Binder notes on a TauD/TfdA-like domain

The starting design is a 72-residue minibinder set against a TauD/TfdA-like domain-containing protein from Pseudomonadota. Every structure and binding effect here is computed, however plausible it looks, and none is measured.

Target sequence: MNIKPLNVLGAEVSNVDLKALSGRNSVQEIQDAIDKYKVLFFRDQNLDGDELTNLAKEFGPPFVQPALSEKYQDLLVIETNSEKPPYLNTFHQDMTGLEEPPALFFLEGVIIPDSGGDTIWSCNETAYESLSTSMKEFLNTLNCKHSLLYYYEPIFSKWEHGQEKKLEFQKDFPPISHPLVRTHPHTGKKCLFVNKFFTESVEGLKEDESKALLSFLYGVIEKPEFCVRLKWESGTIAVWDNRCTSHYAVADYYPETRRLQRAAVAGEKVS

Starting binder: RSLEDIAGNPKAAKVIEDAIETGDFPDFLVALMKNADSDDSVPYGGIKLNDDVIDFLQAVFDEYMEEFKKLR

Structure prediction before any mutation:
Amino acid sequence: MNIKPLNVLGAEVSNVDLKALSGRNSVQEIQDAIDKYKVLFFRDQNLDGDELTNLAKEFGPPFVQPALSEKYQDLLVIETNSEKPPYLNTFHQDMTGLEEPPALFFLEGVIIPDSGGDTIWSCNETAYESLSTSMKEFLNTLNCKHSLLYYYEPIFSKWEHGQEKKLEFQKDFPPISHPLVRTHPHTGKKCLFVNKFFTESVEGLKEDESKALLSFLYGVIEKPEFCVRLKWESGTIAVWDNRCTSHYAVADYYPETRRLQRAAVAGEKVS
Amino acid sequence: RSLEDIAGNPKAAKVIEDAIETGDFPDFLVALMKNADSDDSVPYGGIKLNDDVIDFLQAVFDEYMEEFKKLR
Repeated sequence: MNIKPLNVLGAEVSNVDLKALSGRNSVQEIQDAIDKYKVLFFRDQNLDGDELTNLAKEFGPPFVQPALSEKYQDLLVIETNSEKPPYLNTFHQDMTGLEEPPALFFLEGVIIPDSGGDTIWSCNETAYESLSTSMKEFLNTLNCKHSLLYYYEPIFSKWEHGQEKKLEFQKDFPPISHPLVRTHPHTGKKCLFVNKFFTESVEGLKEDESKALLSFLYGVIEKPEFCVRLKWESGTIAVWDNRCTSHYAVADYYPETRRLQRAAVAGEKVS
Repeated sequence: RSLEDIAGNPKAAKVIEDAIETGDFPDFLVALMKNADSDDSVPYGGIKLNDDVIDFLQAVFDEYMEEFKKLR
């Protein structure tokens, strides 16, 4: 396989058939590249859903995704079209309201518009390293409250019994404390571990102090200098490390159909 | 009664049914509940929610709650 580094993060990987990885050496080479470049792009793979989930299982246990259809177990289908506009155009990390957030994502373009619908990733490690020594020292003392309910709360807000359902959800998924600065379990590198979807507050700060600090950190993470941008093609697979990156789905192709499929790998407790 | 009858809008019913099928229903529901009953400047802003539509959506989300509990 050939690995071409792109920018502050990201690499294009060629001369590999992800349908037929030959032994543990190929899996280890890809894992080493994920650890180094955070996001990998593979063109012209054209895996079906089972092939994509089988690929992800080479890198660890599947991350269980809430789904009602047995057809979509361990596989998420993401489709937008003329009746279903895009709505995930905000930088975030996935599911950090869990004690063990997912580690890796494998996303494949199935139906891609002729133009638009790019995805952007930011390196939260580069964002952390760009900060002053004094800021890093302060941030390393802090923990954040992450909450699934912080993101899902609107589901409960418009109906008569919503508050009871909200409390039931909160009992099943209480807020989780994570360090604001995460140490990567494989590389030992530090990153900012905060996002707009699931990070409710900085523990120990007053509400206005917490909001101001998080707003500043989001501005650092979202700097274009820390990003890589993928122009999708059908059969392209993107693989990224959710521990240390943020991502953004550009919403500029409506009303054209865009369809992707995604498999995820279980993570570990954050430290 | 069908979701079309409850919603009074075939396009809104179809959007909801498609979202249930694709498996991203919880994220769709967040966007819908944030933006419905507004205008076309935001996703789903033109969809009007009545109590029957809201009750139907909760029943579907209760099924997702069993899947969410597997994450515990």

The binder's third helix lies across target Tyr87 and the helical stretch from Tyr151 to Ile155. Its fourth helix runs from target Trp159 past Phe156 and Phe169 to Pro66 and Phe173, and the loop between them rests on target Pro85. Binder Asp24, Asp62 and Arg72 form salt bridges with target Lys84, Lys165 and Asp172, respectively. All swaps are in the binder, and each step is compared with the baseline, the best design so far.

1. Should Phe28 to Asp and Lys69 to Pro be adopted, the target is predicted to be held far more weakly. Phe28, in helix three, only grazes target Tyr87, while Lys69, in helix four, rests on target Asp172. The variant has no reliable pose, so its contacts cannot be read. Proline may break the helix, and aspartate may disturb the binder's own packing.

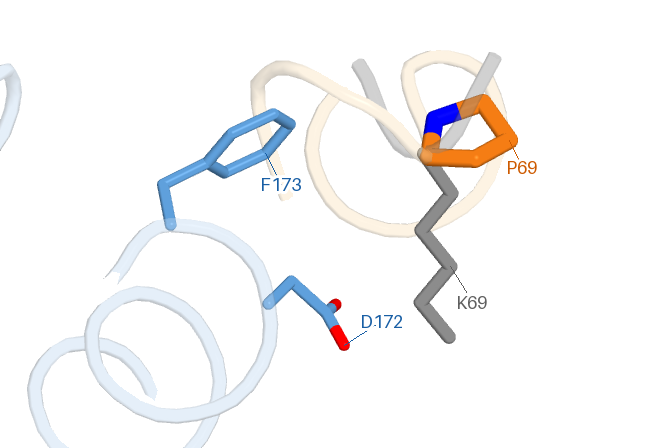
Lys69 to Pro beside target Asp172 and Phe173, with the old side chain gray, the new one orange and target residues blue. Here and below, any dashes link polar atoms that lie close in one sampled model; some don't hold up in repeat predictions, and the text doesn't count them.

2. Here's my read on Met33 to Tyr with Glu67 to Asp: probably a gain in predicted affinity. In helix three, Tyr33 keeps methionine's contacts with target Ile155 and Lys158 but leaves Pro154. In helix four, Asp67 touches target Pro66 as glutamate did. Hydrogen bonds appear from binder Asp27 to target Tyr152 and binder Asp55 to target Trp159. A broad ring may suit this greasy patch, though neither swap is isolated. Both enter the baseline.

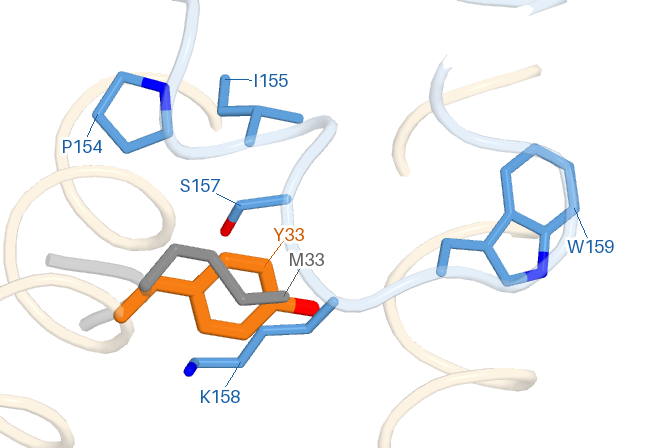
Met33 to Tyr among target Pro154, Ile155, Lys158 and Trp159.

3. Carrying Gln58 to Glu and Arg72 to Phe, the binder is modelled to bind less well than the baseline. Glu58, in helix four, stays on target Trp159 and adds a salt bridge to Lys165. At the binder's tail, Phe72 keeps target Phe173 and reaches Leu98, but gives up arginine's salt bridge to Asp172. That lost charge pair plausibly outweighs the gains.

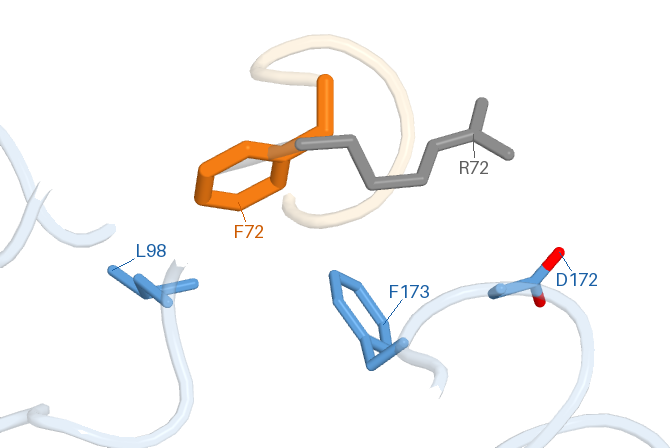
Arg72 to Phe near target Leu98, Asp172 and Phe173.

4. Should Gln58 to Glu and Phe61 to Tyr be adopted, the model has the target held about equally tightly. Glu58 again pairs with target Lys165. Tyr61, a turn along the helix, keeps target Ile155 and Phe156 and adds Trp159 and Lys165. Binder Asp55 loses its hydrogen bond to Trp159, so gains and losses may cancel. The baseline stands.

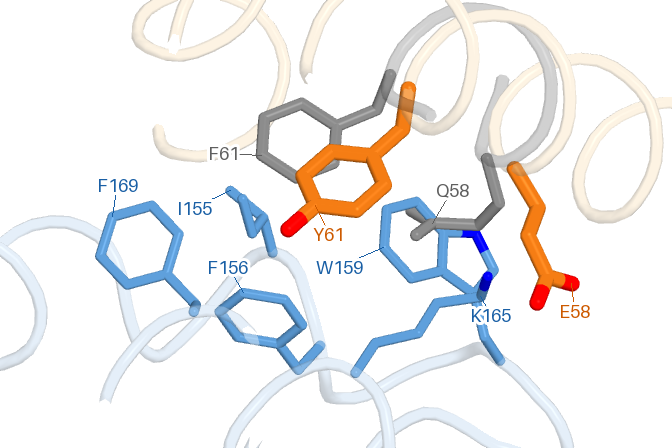
Phe61 to Tyr and Gln58 to Glu beside target Ile155, Phe156, Trp159 and Lys165.

5. Phe28 to Gln with Glu63 to Ser reads as a probable loss in computed affinity. Gln28 settles against target Tyr87, where phenylalanine only skimmed Lys84. Ser63, in helix four, seems too short to keep glutamate's contact with target Leu68. The salt bridge from binder Asp24 to target Lys84 also goes, and either swap could be responsible.

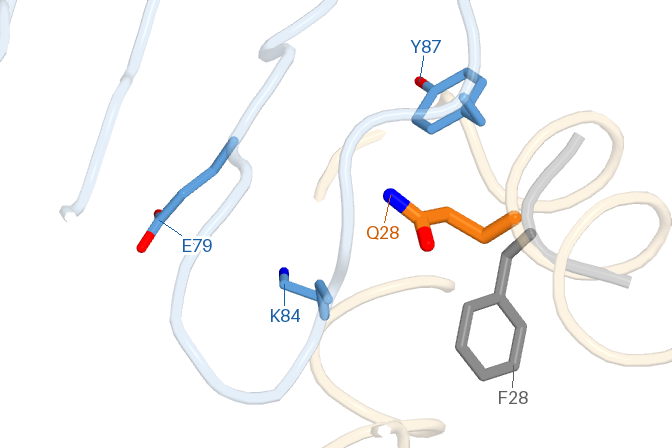
Phe28 to Gln near target Lys84 and Tyr87.

6. With Asp62 to Pro and Asp67 to Ser, predicted binding is severely impaired. The baseline has Asp62 paired with target Lys165 and Asp67 against target Pro66, but the variant yields no trustworthy placement. Proline is the likelier cause, since it removes the charge and cannot donate the backbone hydrogen bond needed in mid-helix.

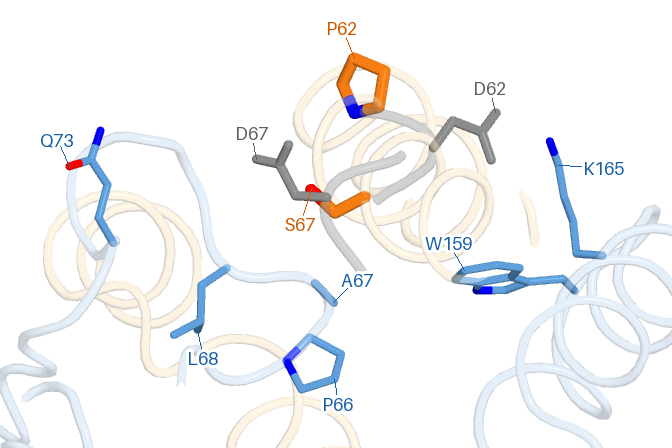
Asp67 to Ser and Asp62 to Pro, with target Pro66, Leu68, Trp159 and Lys165.

7. Should Tyr33 to Asp and Phe61 to Tyr be adopted, the expected hold on the target is much weaker. Asp33 abandons target Ile155 and Lys158 for Pro154 and a hydrogen bond to Ser157. Tyr61 keeps target Ile155 and Phe156 and adds Trp159. Since Tyr61 is tolerated in step 4, suspicion falls on the small, charged aspartate replacing a ring on a nonpolar surface.

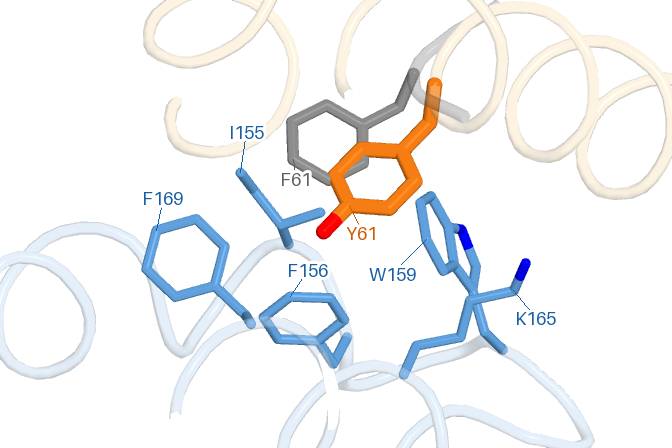
Phe61 to Tyr among target Ile155, Phe156, Trp159 and Phe169.

8. My read on Tyr33 to Phe with Asp67 to Phe: probably no real difference in modelled affinity. Phe33 retains target Ile155 and Lys158 and adds Pro154 and Trp159. Phe67 spreads from target Pro66 onto Ala67 and Leu68. The extra packing may be offset by the lost hydrogen bonds from binder Asp27 and Asp55. Neither swap is kept.

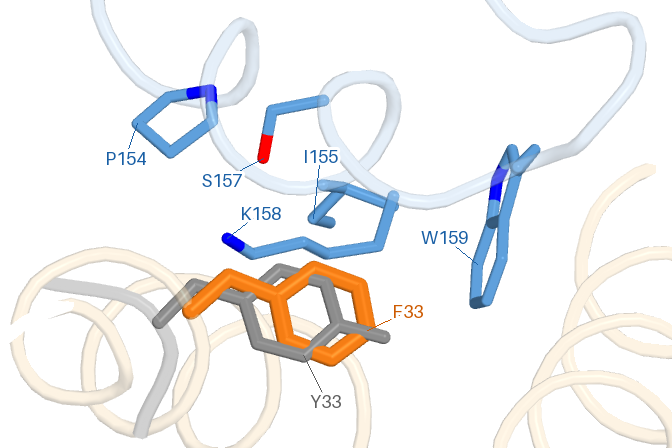
Tyr33 to Phe against target Pro154, Ile155, Lys158 and Trp159.

9. Carrying Ile54 to Leu and Gln58 to Glu, the binder is predicted to improve on the baseline. Leu54, in helix four, keeps isoleucine's packing on target Lys158 and Trp159 and adds a backbone hydrogen bond to Trp159. Glu58 bridges to target Lys165, while binder Leu29 and Tyr33 close in on Trp159, Tyr33 with a hydrogen bond. Glu58 brings no net gain with its earlier partners, so leucine, which favors helices more than isoleucine, may matter, alone or in combination. Both join the baseline.

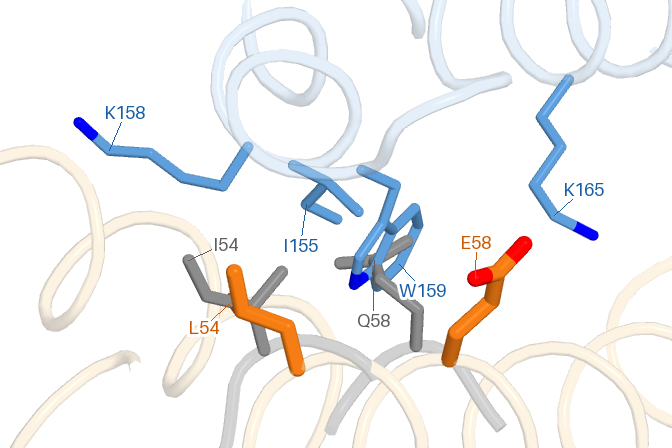
Ile54 to Leu and Gln58 to Glu around target Lys158, Trp159 and Lys165.

10. Should Val42 to Asn and Pro43 to Asn be adopted, the predicted grip is about the same. In the binder's loop, Asn42 brushes target Glu83 as lightly as valine. Asn43 keeps proline's contact with target Pro85 and adds a hydrogen bond to Tyr254, which may be worth little if exposed to water. The baseline is unchanged.

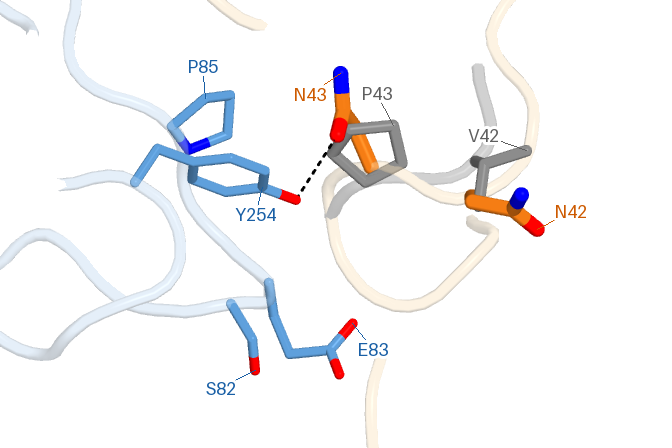
Pro43 to Asn and Val42 to Asn near target Glu83, Pro85 and Tyr254.

11. I read Tyr33 to Phe with Phe68 to Leu as a likely drop in predicted affinity. Phe33 packs as tyrosine does but, lacking the hydroxyl, loses the hydrogen bond to target Trp159. Leu68, in helix four, keeps target Pro66 and Phe173 but misses Leu148 and Phe169. Phe33 is tolerated in step 8, which points to an underfilled pocket at 68, although the baseline has since changed.

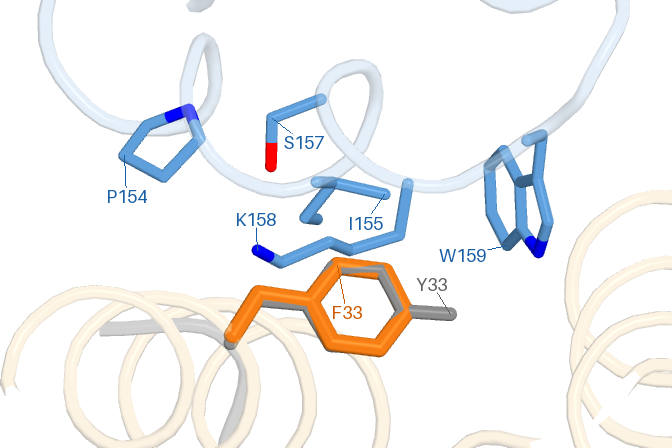
Tyr33 to Phe beside target Ile155, Lys158 and Trp159.

12. With Val30 to Thr and Glu63 to Gln, computed binding is essentially unchanged. Thr30, in helix three, trades valine's contacts with target Tyr152 and Ile155 for Pro154, and Gln63 loosens from target Leu68. Binder Phe25 now meets Leu68 and binder Asp24 hydrogen-bonds to target Tyr87, perhaps compensating. Neither swap carries forward.

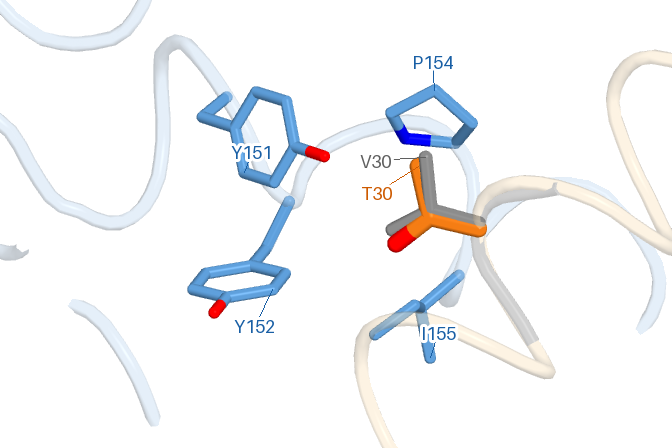
Val30 to Thr near target Tyr152, Pro154 and Ile155.

13. Should Ala36 to Gly and Lys69 to Asp be adopted, the target is expected to be held more weakly. Gly36 drops alanine's faint contact with target Lys158 and may loosen helix three. Asp69 loses lysine's salt bridge to target Asp172 and makes no lasting contact, consistent with like charges repelling.

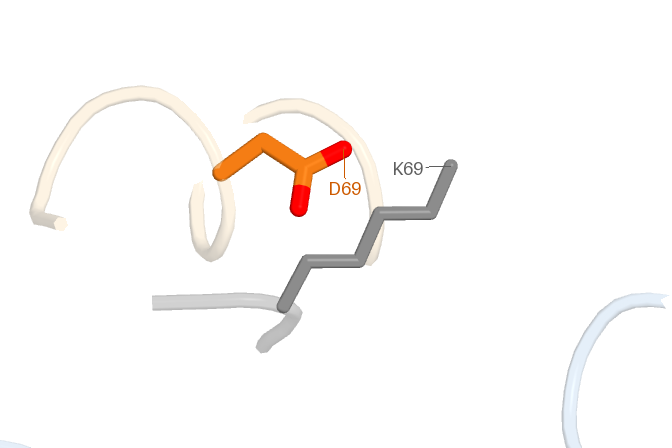
Lys69 to Asp, with the old binder laid onto the new pose and no target residue close enough to draw.

14. Here's my read on Glu21 to Ile with Pro26 to Tyr: probably lower affinity in the model. Ile21, in helix two, leaves target Tyr72 and only just reaches Ser69. Tyr26 keeps target Tyr152 and adds Ile155, but binder Asp27 shifts its hydrogen bond from Tyr152 to Tyr151. The contacts give no clear explanation, though proline may help shape the start of helix three.

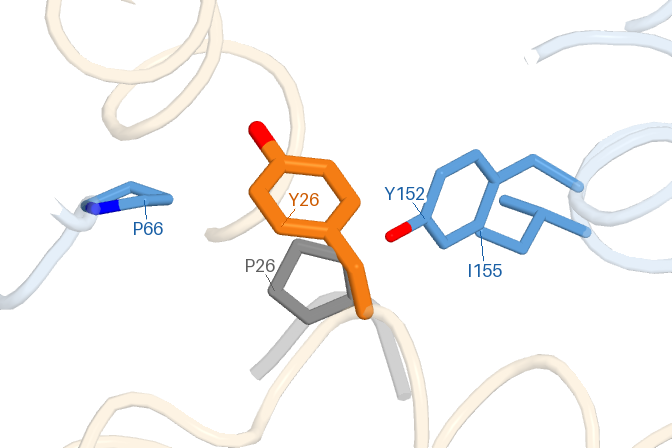
Pro26 to Tyr beside target Pro66, Tyr152 and Ile155.

The best design is that of step 9, carrying Met33 to Tyr, Ile54 to Leu, Gln58 to Glu and Glu67 to Asp. It is predicted to bind better than the start, with a confidently modelled interface.

Final binder: RSLEDIAGNPKAAKVIEDAIETGDFPDFLVALYKNADSDDSVPYGGIKLNDDVLDFLEAVFDEYMEDFKKLR

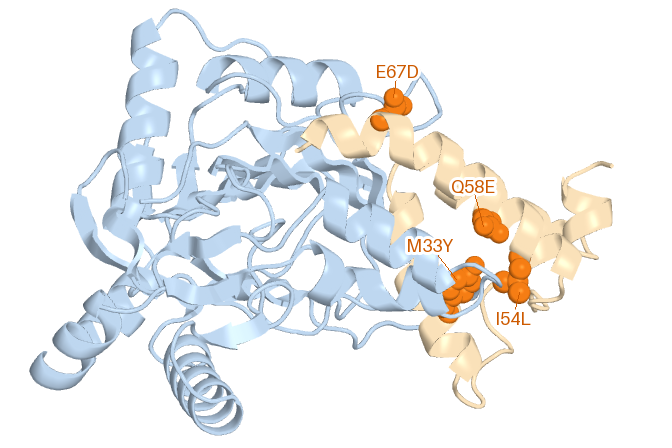
The whole final complex, with the target pale blue, the binder pale orange and side chains that differ from the start as orange spheres.

Because the swaps come in pairs, preferences at single positions remain inferences. The predictions favor nonpolar cover over target Ile155, Phe156 and Trp159, supplied by binder Leu29, Leu54 and aromatic rings at 33 and 61. They also favor a full phenylalanine at binder 68, among target Pro66, Leu148, Phe169 and Phe173. Around these patches they favor complementary charges: acids at binder 58 and 62 for target Lys165, an acid at 24 for Lys84, and bases at 69 and 72 for Asp172. Binder positions 30, 42, 43 and 67 appear more forgiving. The changes to avoid, on these predictions, are proline within helix four, aspartate at 33, a smaller side chain at 68 and loss of the positive charges near the tail.